The target is a rhodanese-like domain-containing protein from a Pseudobdellovibrionaceae bacterium.

Target sequence: MTSDFSLREIGGFQFENLIRNRIPFLLFNLGADTKGLFPSYHQGHLERQTIQGSQDEAVIKIREAAAPAEQAIVLLSQDGRSCELVATQLEEAGYTNVYWVKGGMNSLRQEITGG

Starting minibinder: SSRKEAIEGLIKAIMFSLALPMDPEALKNSEIVKLKKEAQELLAKAEENADEGKEDEALKNAEKAYKIVKEISKKTGLKNGLRVVARMLKRLKS

A model of the two together, with the target as the first chain:
Amino acid sequence: MTSDFSLREIGGFQFENLIRNRIPFLLFNLGADTKGLFPSYHQGHLERQTIQGSQDEAVIKIREAAAPAEQAIVLLSQDGRSCELVATQLEEAGYTNVYWVKGGMNSLRQEITGG
Amino acid sequence: SSRKEAIEGLIKAIMFSLALPMDPEALKNSEIVKLKKEAQELLAKAEENADEGKEDEALKNAEKAYKIVKEISKKTGLKNGLRVVARMLKRLKS
Repeated sequence: MTSDFSLREIGGFQFENLIRNRIPFLLFNLGADTKGLFPSYHQGHLERQTIQGSQDEAVIKIREAAAPAEQAIVLLSQDGRSCELVATQLEEAGYTNVYWVKGGMNSLRQEITGG
Repeated sequence: SSRKEAIEGLIKAIMFSLALPMDPEALKNSEIVKLKKEAQELLAKAEENADEGKEDEALKNAEKAYKIVKEISKKTGLKNGLRVVARMLKRLKS
């Protein structure tokens, strides 16, 4: 059965798979509080792949990081609301492999830690 | 080289795609876990091949891993993110 998620939205189990299997990707954090989400080993993997910034800074900072066009980029905000707009801006800038966390950190934290 | 960089990007894209089609229920299934492990081993071999300059071997092993991600996605019915991977493979094989 097909999920209600869009093809570019990811949920808690996908995010958990990315971190726990130490998958390389780029996280652009739009101000969400990521503290204490995973045990230290996995939290370090998350933090090393994270760029912090505002919605206006995403294209500039991702370009400064020299990310190739096919770089897997995951967007995270506290409540998920601005991610689709930022994803559209990144796609217009030539990034073809952009995803975001459905419902943001609020949903993700509930799914991973129960709150 | 440009081809080496494209193969390295392909390997990372497949690693990312592998994380998508497995929920907690799928990860209780020993067949799925075996396929995951096989894909991870092929991706590690592809990385080693690329580091050694063996670009054709890297591409062959990466393509095998891609086919495993596709198989996992078929078995689980979950999304796999393979459109980007398929496009990258087509460019590298042309």

All structures and outcomes here are computed predictions, with no experimental measurement behind them.

## Mutant 1

Binder Met15 rests against target Ile23 and Pro24, Met22's backbone hydrogen-bonds to target Asn17, Arg87 grazes target Thr96, and Gly77 has no steady contact. What does M15K/M22V/G77F/R87K do?

Prediction: It comes out far behind the starting design. Lys15 only brushes its former partners, and the bond from position 22 disappears. Lost nonpolar packing may contribute, though no replacement is isolated.

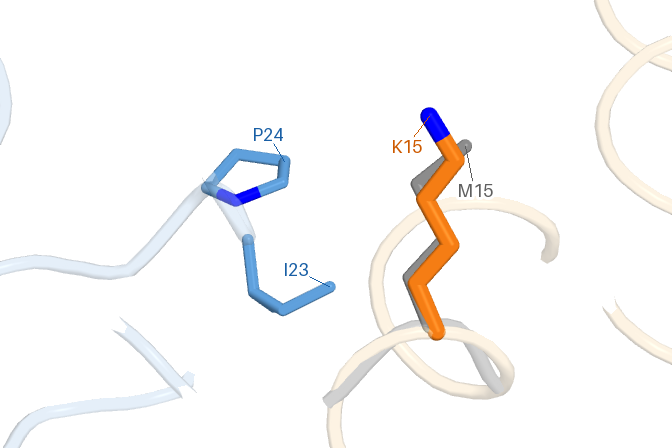
M15K beside target Ile23 and Pro24, with the old side chain gray, the new one orange and target residues blue. The close-ups each come from a single predicted structure, whose polar contacts are dashed; a bond that most other predictions lack is treated as absent in the text.

## Mutant 2

Binder Met22 bonds to target Asn17, Pro24 touches target Phe13, Val84 meets target Asn97, and Arg91 forms a salt bridge with target Glu70. How does M22W/P24Y/V84N/R91K fare?

Prediction: It is predicted to bind far worse. The binder shifts, and Tyr24 and Lys91 lose contact. New interactions, including Trp22 with target Phe13 and Asn84 with target Thr96, apparently cannot compensate.

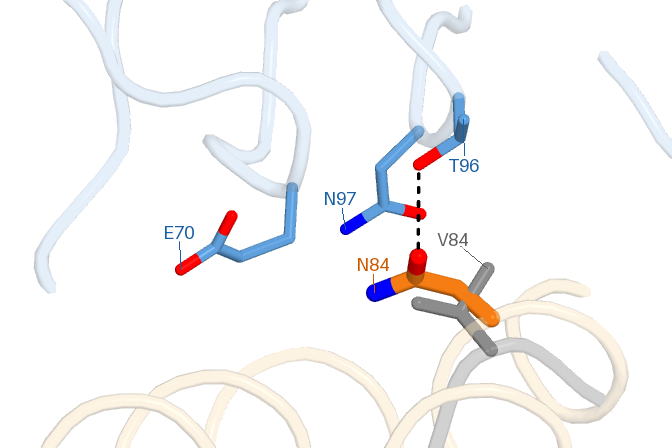
V84N with target Glu70, Thr96 and Asn97.

## Mutant 3

Binder Phe16, on helix 1, sits in a hydrophobic patch of target Leu18, Ile23, Phe25, Ala72, Val74 and Tyr99. Binder Lys36, Leu78 and Met88 contact target Asn21, Phe13 and Glu70, respectively. What follows from F16V/K36T/L78Y/M88Y?

Prediction: The mutant is far inferior by the score. It cannot be placed reliably on the target; valine may be too short for the patch.

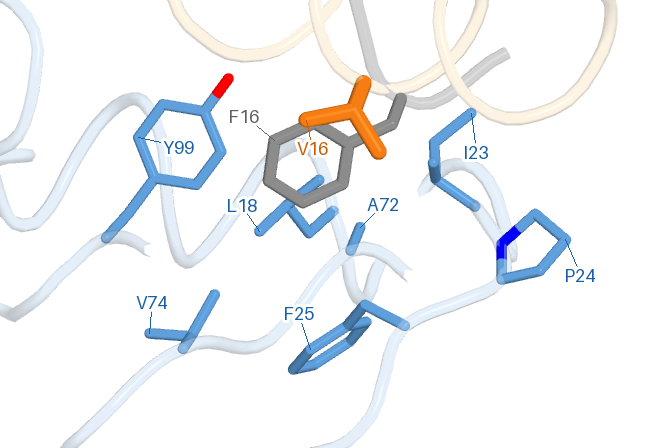
F16V among target Leu18, Ile23, Phe25 and Tyr99.

## Mutant 4

Binder Phe16 fills that patch, Lys36 hydrogen-bonds to target Asn21, Arg91 pairs with target Glu70, and Lys54 has no steady partner. Does F16M/K36Y/K54N/R91I help or hurt?

Prediction: It is predicted to impair binding greatly. No dependable bound arrangement emerges, so contacts cannot identify the cause.

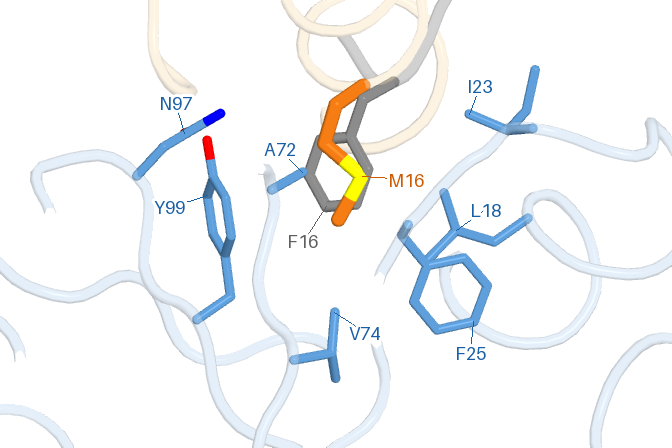
F16M among target Leu18, Phe25, Asn97 and Tyr99.

## Mutant 5

What does F16M do alone, exchanging the binder's ring in the hydrophobic patch for a flexible chain?

Prediction: It falls far behind. Met16 keeps much of the packing but misses target Phe25 and Val74. Hydrophobicity alone seems insufficient, and the patch probably needs the breadth and rigidity of the ring.

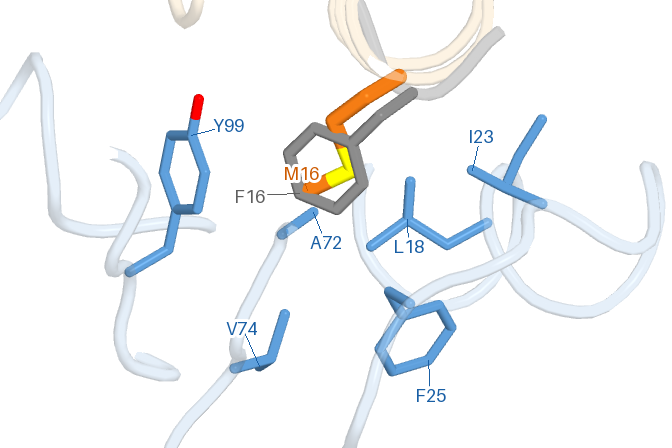
F16M with target Leu18, Ile23, Phe25 and Val74.

## Mutant 6

Beside binder Phe16 in the patch, Ala19 touches target Asn17 and Leu18, and Leu20 meets target Gln14. Binder Arg91 pairs with target Glu70. What about F16V/A19T/L20W/R91K?

Prediction: Modelled binding is much worse, with no trustworthy placement. Shrinking position 16 while enlarging its neighbours may spoil the fit of helix 1.

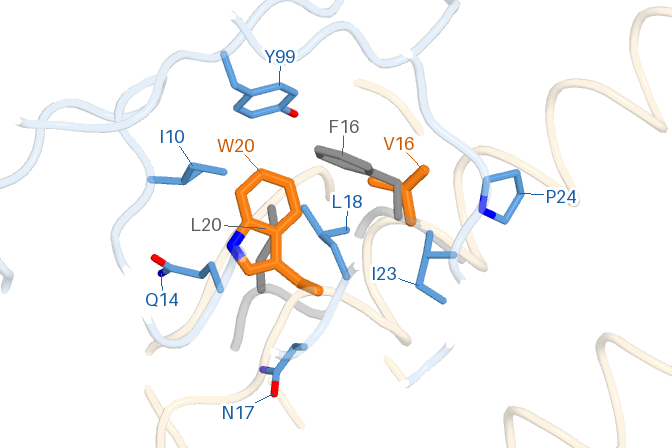
F16V/L20W laid onto the earlier design's pose, near target Gln14, Asn17 and Leu18.

## Mutant 7

Binder Leu20, on helix 1, lies against target Gln14. How does L20S compare?

Prediction: By the score, it is far inferior. Ser20 has a backbone hydrogen bond with target Gln14 but loses the packing, and binder Phe16 loses target Ile23. Leucine's nonpolar bulk likely helps seat the helix.

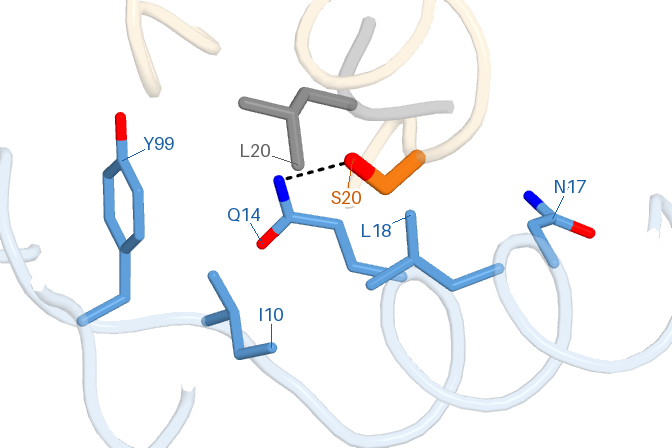
L20S near target Ile10, Gln14 and Leu18.

## Mutant 8

Binder Leu27, on helix 2, only skims target Asn17. What happens with L27K?

Prediction: It is predicted to bind better and becomes the current lead, carrying L27K forward. Lys27 hydrogen-bonds to target Asn17, whose amide probably suits an amine better than a hydrocarbon. Binder Leu20 also gains target Leu18, while Met15 loses target Ile23 and Lys36 loses target Asn21.

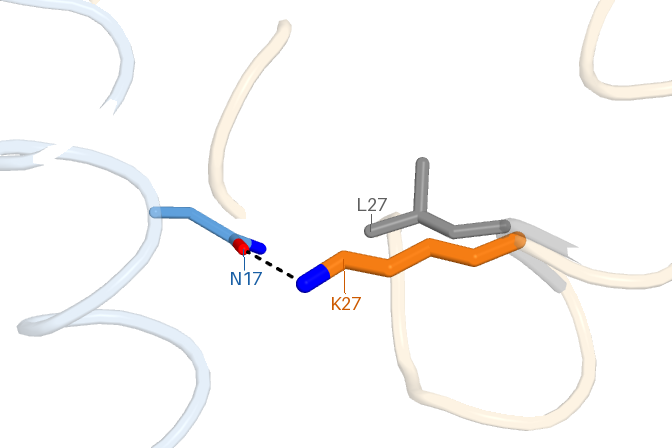
L27K beside target Asn17.

## Mutant 9

Binder Asp23 and Pro24 lean on target Phe13, Gly81 brushes target Tyr99, and Arg87 grazes target Thr96. Where does D23F/P24Y/G81Y/R87H land?

Prediction: It lands far behind the current lead. Its position on the target is uncertain; the added rings might crowd the interface or distort the binder's loops.

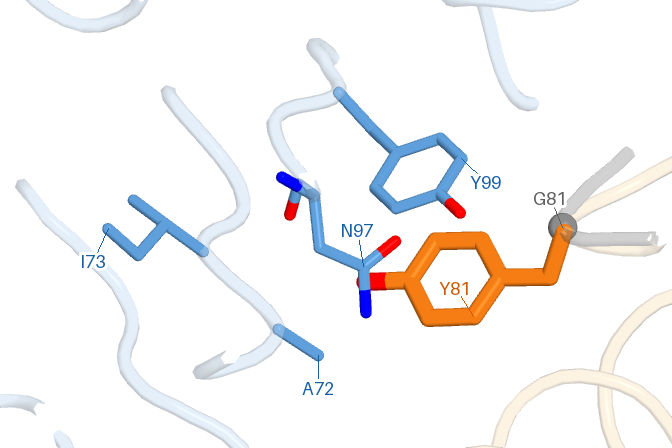
G81Y laid onto the earlier design's pose, near target Ala72, Asn97 and Tyr99.

## Mutant 10

Binder Phe16 occupies the patch, Lys27 bonds to target Asn17, Leu78 touches target Phe13, and Ala50 has no steady contact. What does F16I/K27W/A50L/L78N bring?

Prediction: Binding is predicted to be greatly impaired, and no convincing complex forms. Removing both the ring and the lysine's amine is a plausible cause.

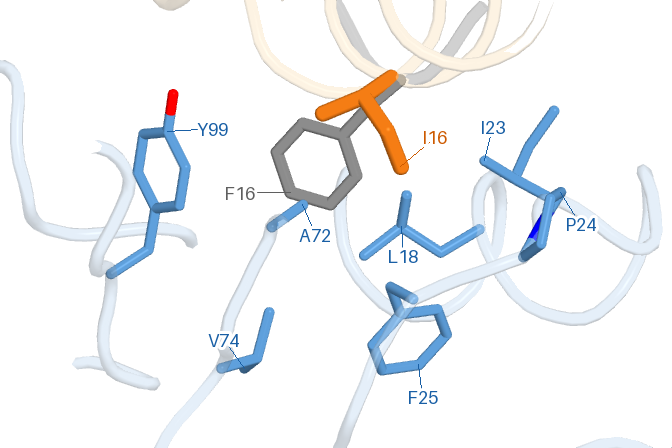
F16I among target Leu18, Ile23, Phe25 and Tyr99.

## Mutant 11

Binder Asn80, in a loop, hydrogen-bonds to target Gln14 and the backbone of target Ser6, Leu7 and Glu9. Binder Phe16, Lys27 and Gly81 meet the target's patch, Asn17 and, lightly, Tyr99. How does F16M/K27T/N80M/G81M do?

Prediction: It is far inferior by the score and lacks a reliable placement. F16M is already costly alone, and Met80 cannot reproduce an amide's hydrogen bonds.

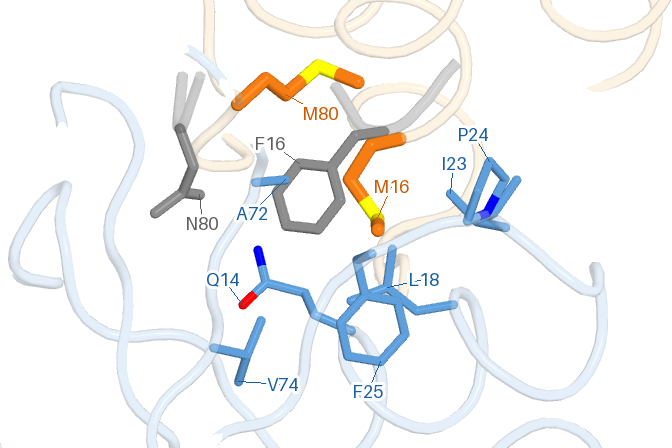
F16M/N80M laid onto the earlier design's pose, near target Gln14, Leu18 and Phe25.

## Mutant 12

Binder Phe16 sits in the patch, Ala19 against target Asn17 and Leu18, Pro24 against target Phe13, and Val84 against target Asn97. What comes of F16N/A19F/P24V/V84H?

Prediction: It comes out far behind, with its bound geometry unresolved. A polar residue in the patch and a bulky one at position 19 may both fit poorly.

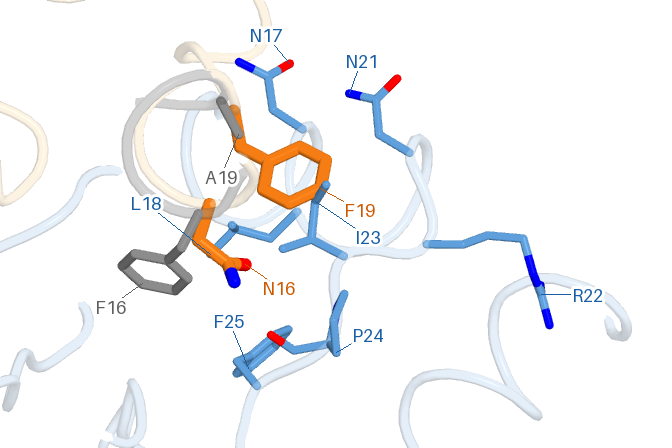
F16N/A19F laid onto the earlier design's pose, near target Asn17, Leu18 and Ile23.

## Mutant 13

Binder Val84, on helix 5, touches target Asn97. What is the effect of V84I?

Prediction: The score is about level, and the current lead stays. Ile84 keeps the same partner, so the extra carbon seems tolerated without adding anything.

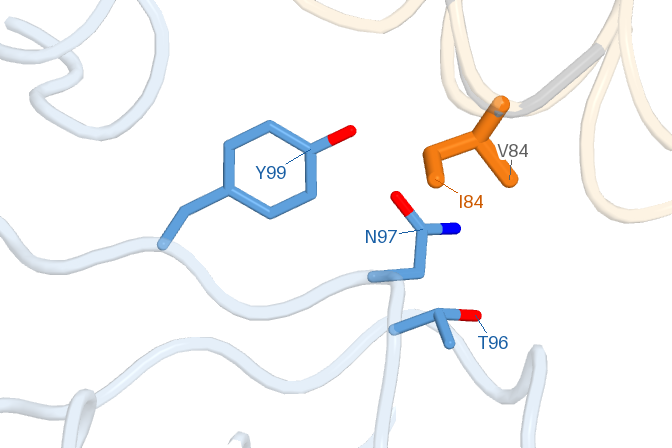
V84I beside target Thr96, Asn97 and Tyr99.

## Mutant 14

Binder Ala19 nestles against target Asn17 and Leu18, with a backbone hydrogen bond to the former. How does A19S fare?

Prediction: It is predicted to bind far worse. Ser19 keeps the bond but trades its packing for target Ile23, and binder Leu78 loses target Phe13. A hydroxyl probably suits this snug spot poorly.

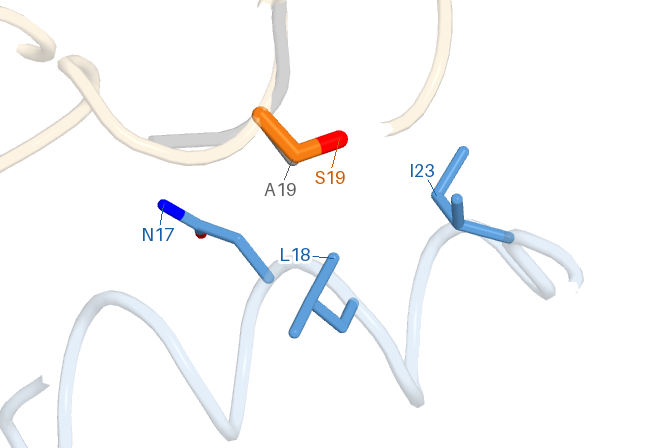
A19S with target Asn17, Leu18 and Ile23.

## Mutant 15

Binder Ala13 and Arg83 have no steady contacts, Asp23 touches target Phe13, and Asn80 bonds to the target's N-terminal loop and Gln14. What does A13N/D23S/N80Q/R83K do?

Prediction: It comes out ahead and becomes the current lead, with all four replacements kept. Asn13 hydrogen-bonds to the target's Asn97 and Glu70 backbone. Gln80 bonds to the target's Gln14 and Glu9 backbone, and now rests on target Leu7. Ser23 still touches target Phe13, while Lys83 has no partner. The new polar contacts may explain the gain, but no single replacement can be credited.

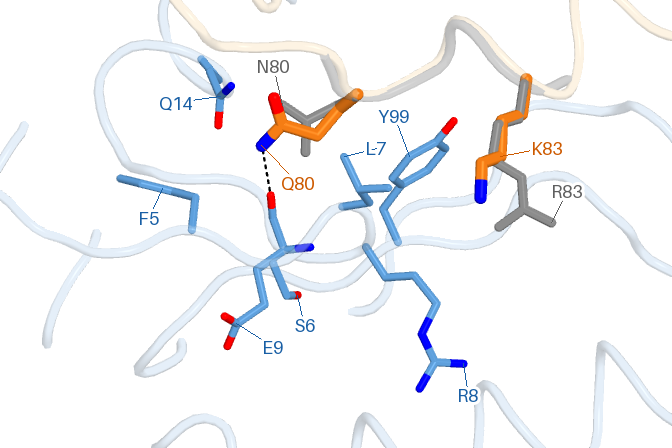
N80Q/R83K near target Leu7, Glu9 and Gln14.

## Mutant 16

Binder Phe16 still spans the hydrophobic patch in the current lead. What does F16V do alone?

Prediction: It is predicted to impair binding severely. The binder shifts, Val16 merely grazes target Leu18, and binder Ala19 loses that partner, suggesting that the ring anchors the helix.

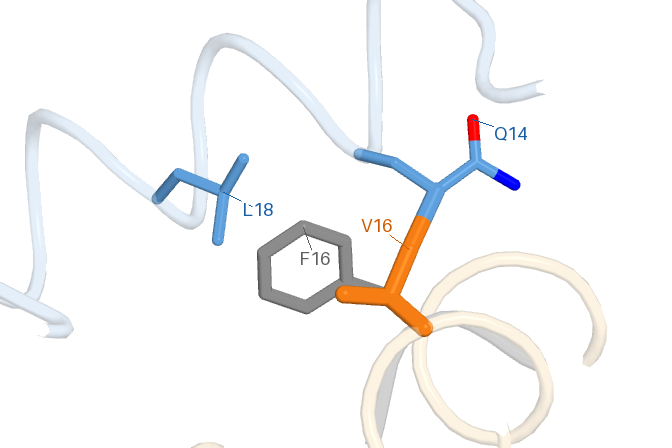
F16V near target Gln14 and Leu18, with the old binder laid onto the new pose.

## The resulting design

Mutant 15 is the best overall. It carries A13N/D23S/L27K/N80Q/R83K and is predicted to bind far better than the start, with a confidently modelled interface.

Final sequence: SSRKEAIEGLIKNIMFSLALPMSPEAKKNSEIVKLKKEAQELLAKAEENADEGKEDEALKNAEKAYKIVKEISKKTGLKQGLKVVARMLKRLKS

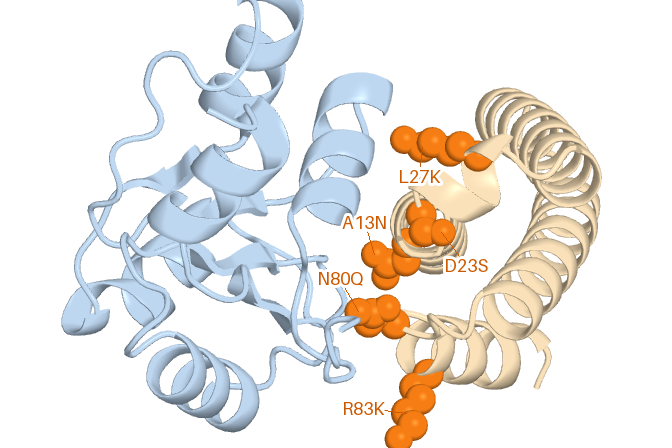
The whole final complex, target pale blue and binder pale orange, with side chains that differ from the start as orange spheres.

## What this target wants

The predictions favor a nonpolar face on binder helix 1: phenylalanine at 16 for the hydrophobic patch, small alanine at 19 and leucine at 20. Single replacements support each choice. Binder Met15 extends this face, and binder Pro24 and Leu78 cover target Phe13, though these three are only varied in combinations.

Around this core, the predictions favor polar side chains, most clearly binder Lys27 for target Asn17. The binder's amides at 13 and 80 are supported as part of a group, and its Arg91 keeps a salt bridge with target Glu70. Valine and isoleucine serve about equally at binder position 84.

The predictions argue against giving up the ring at binder position 16 or placing serine at 19 or 20 and, more tentatively, against adding several bulky residues to the interface at once.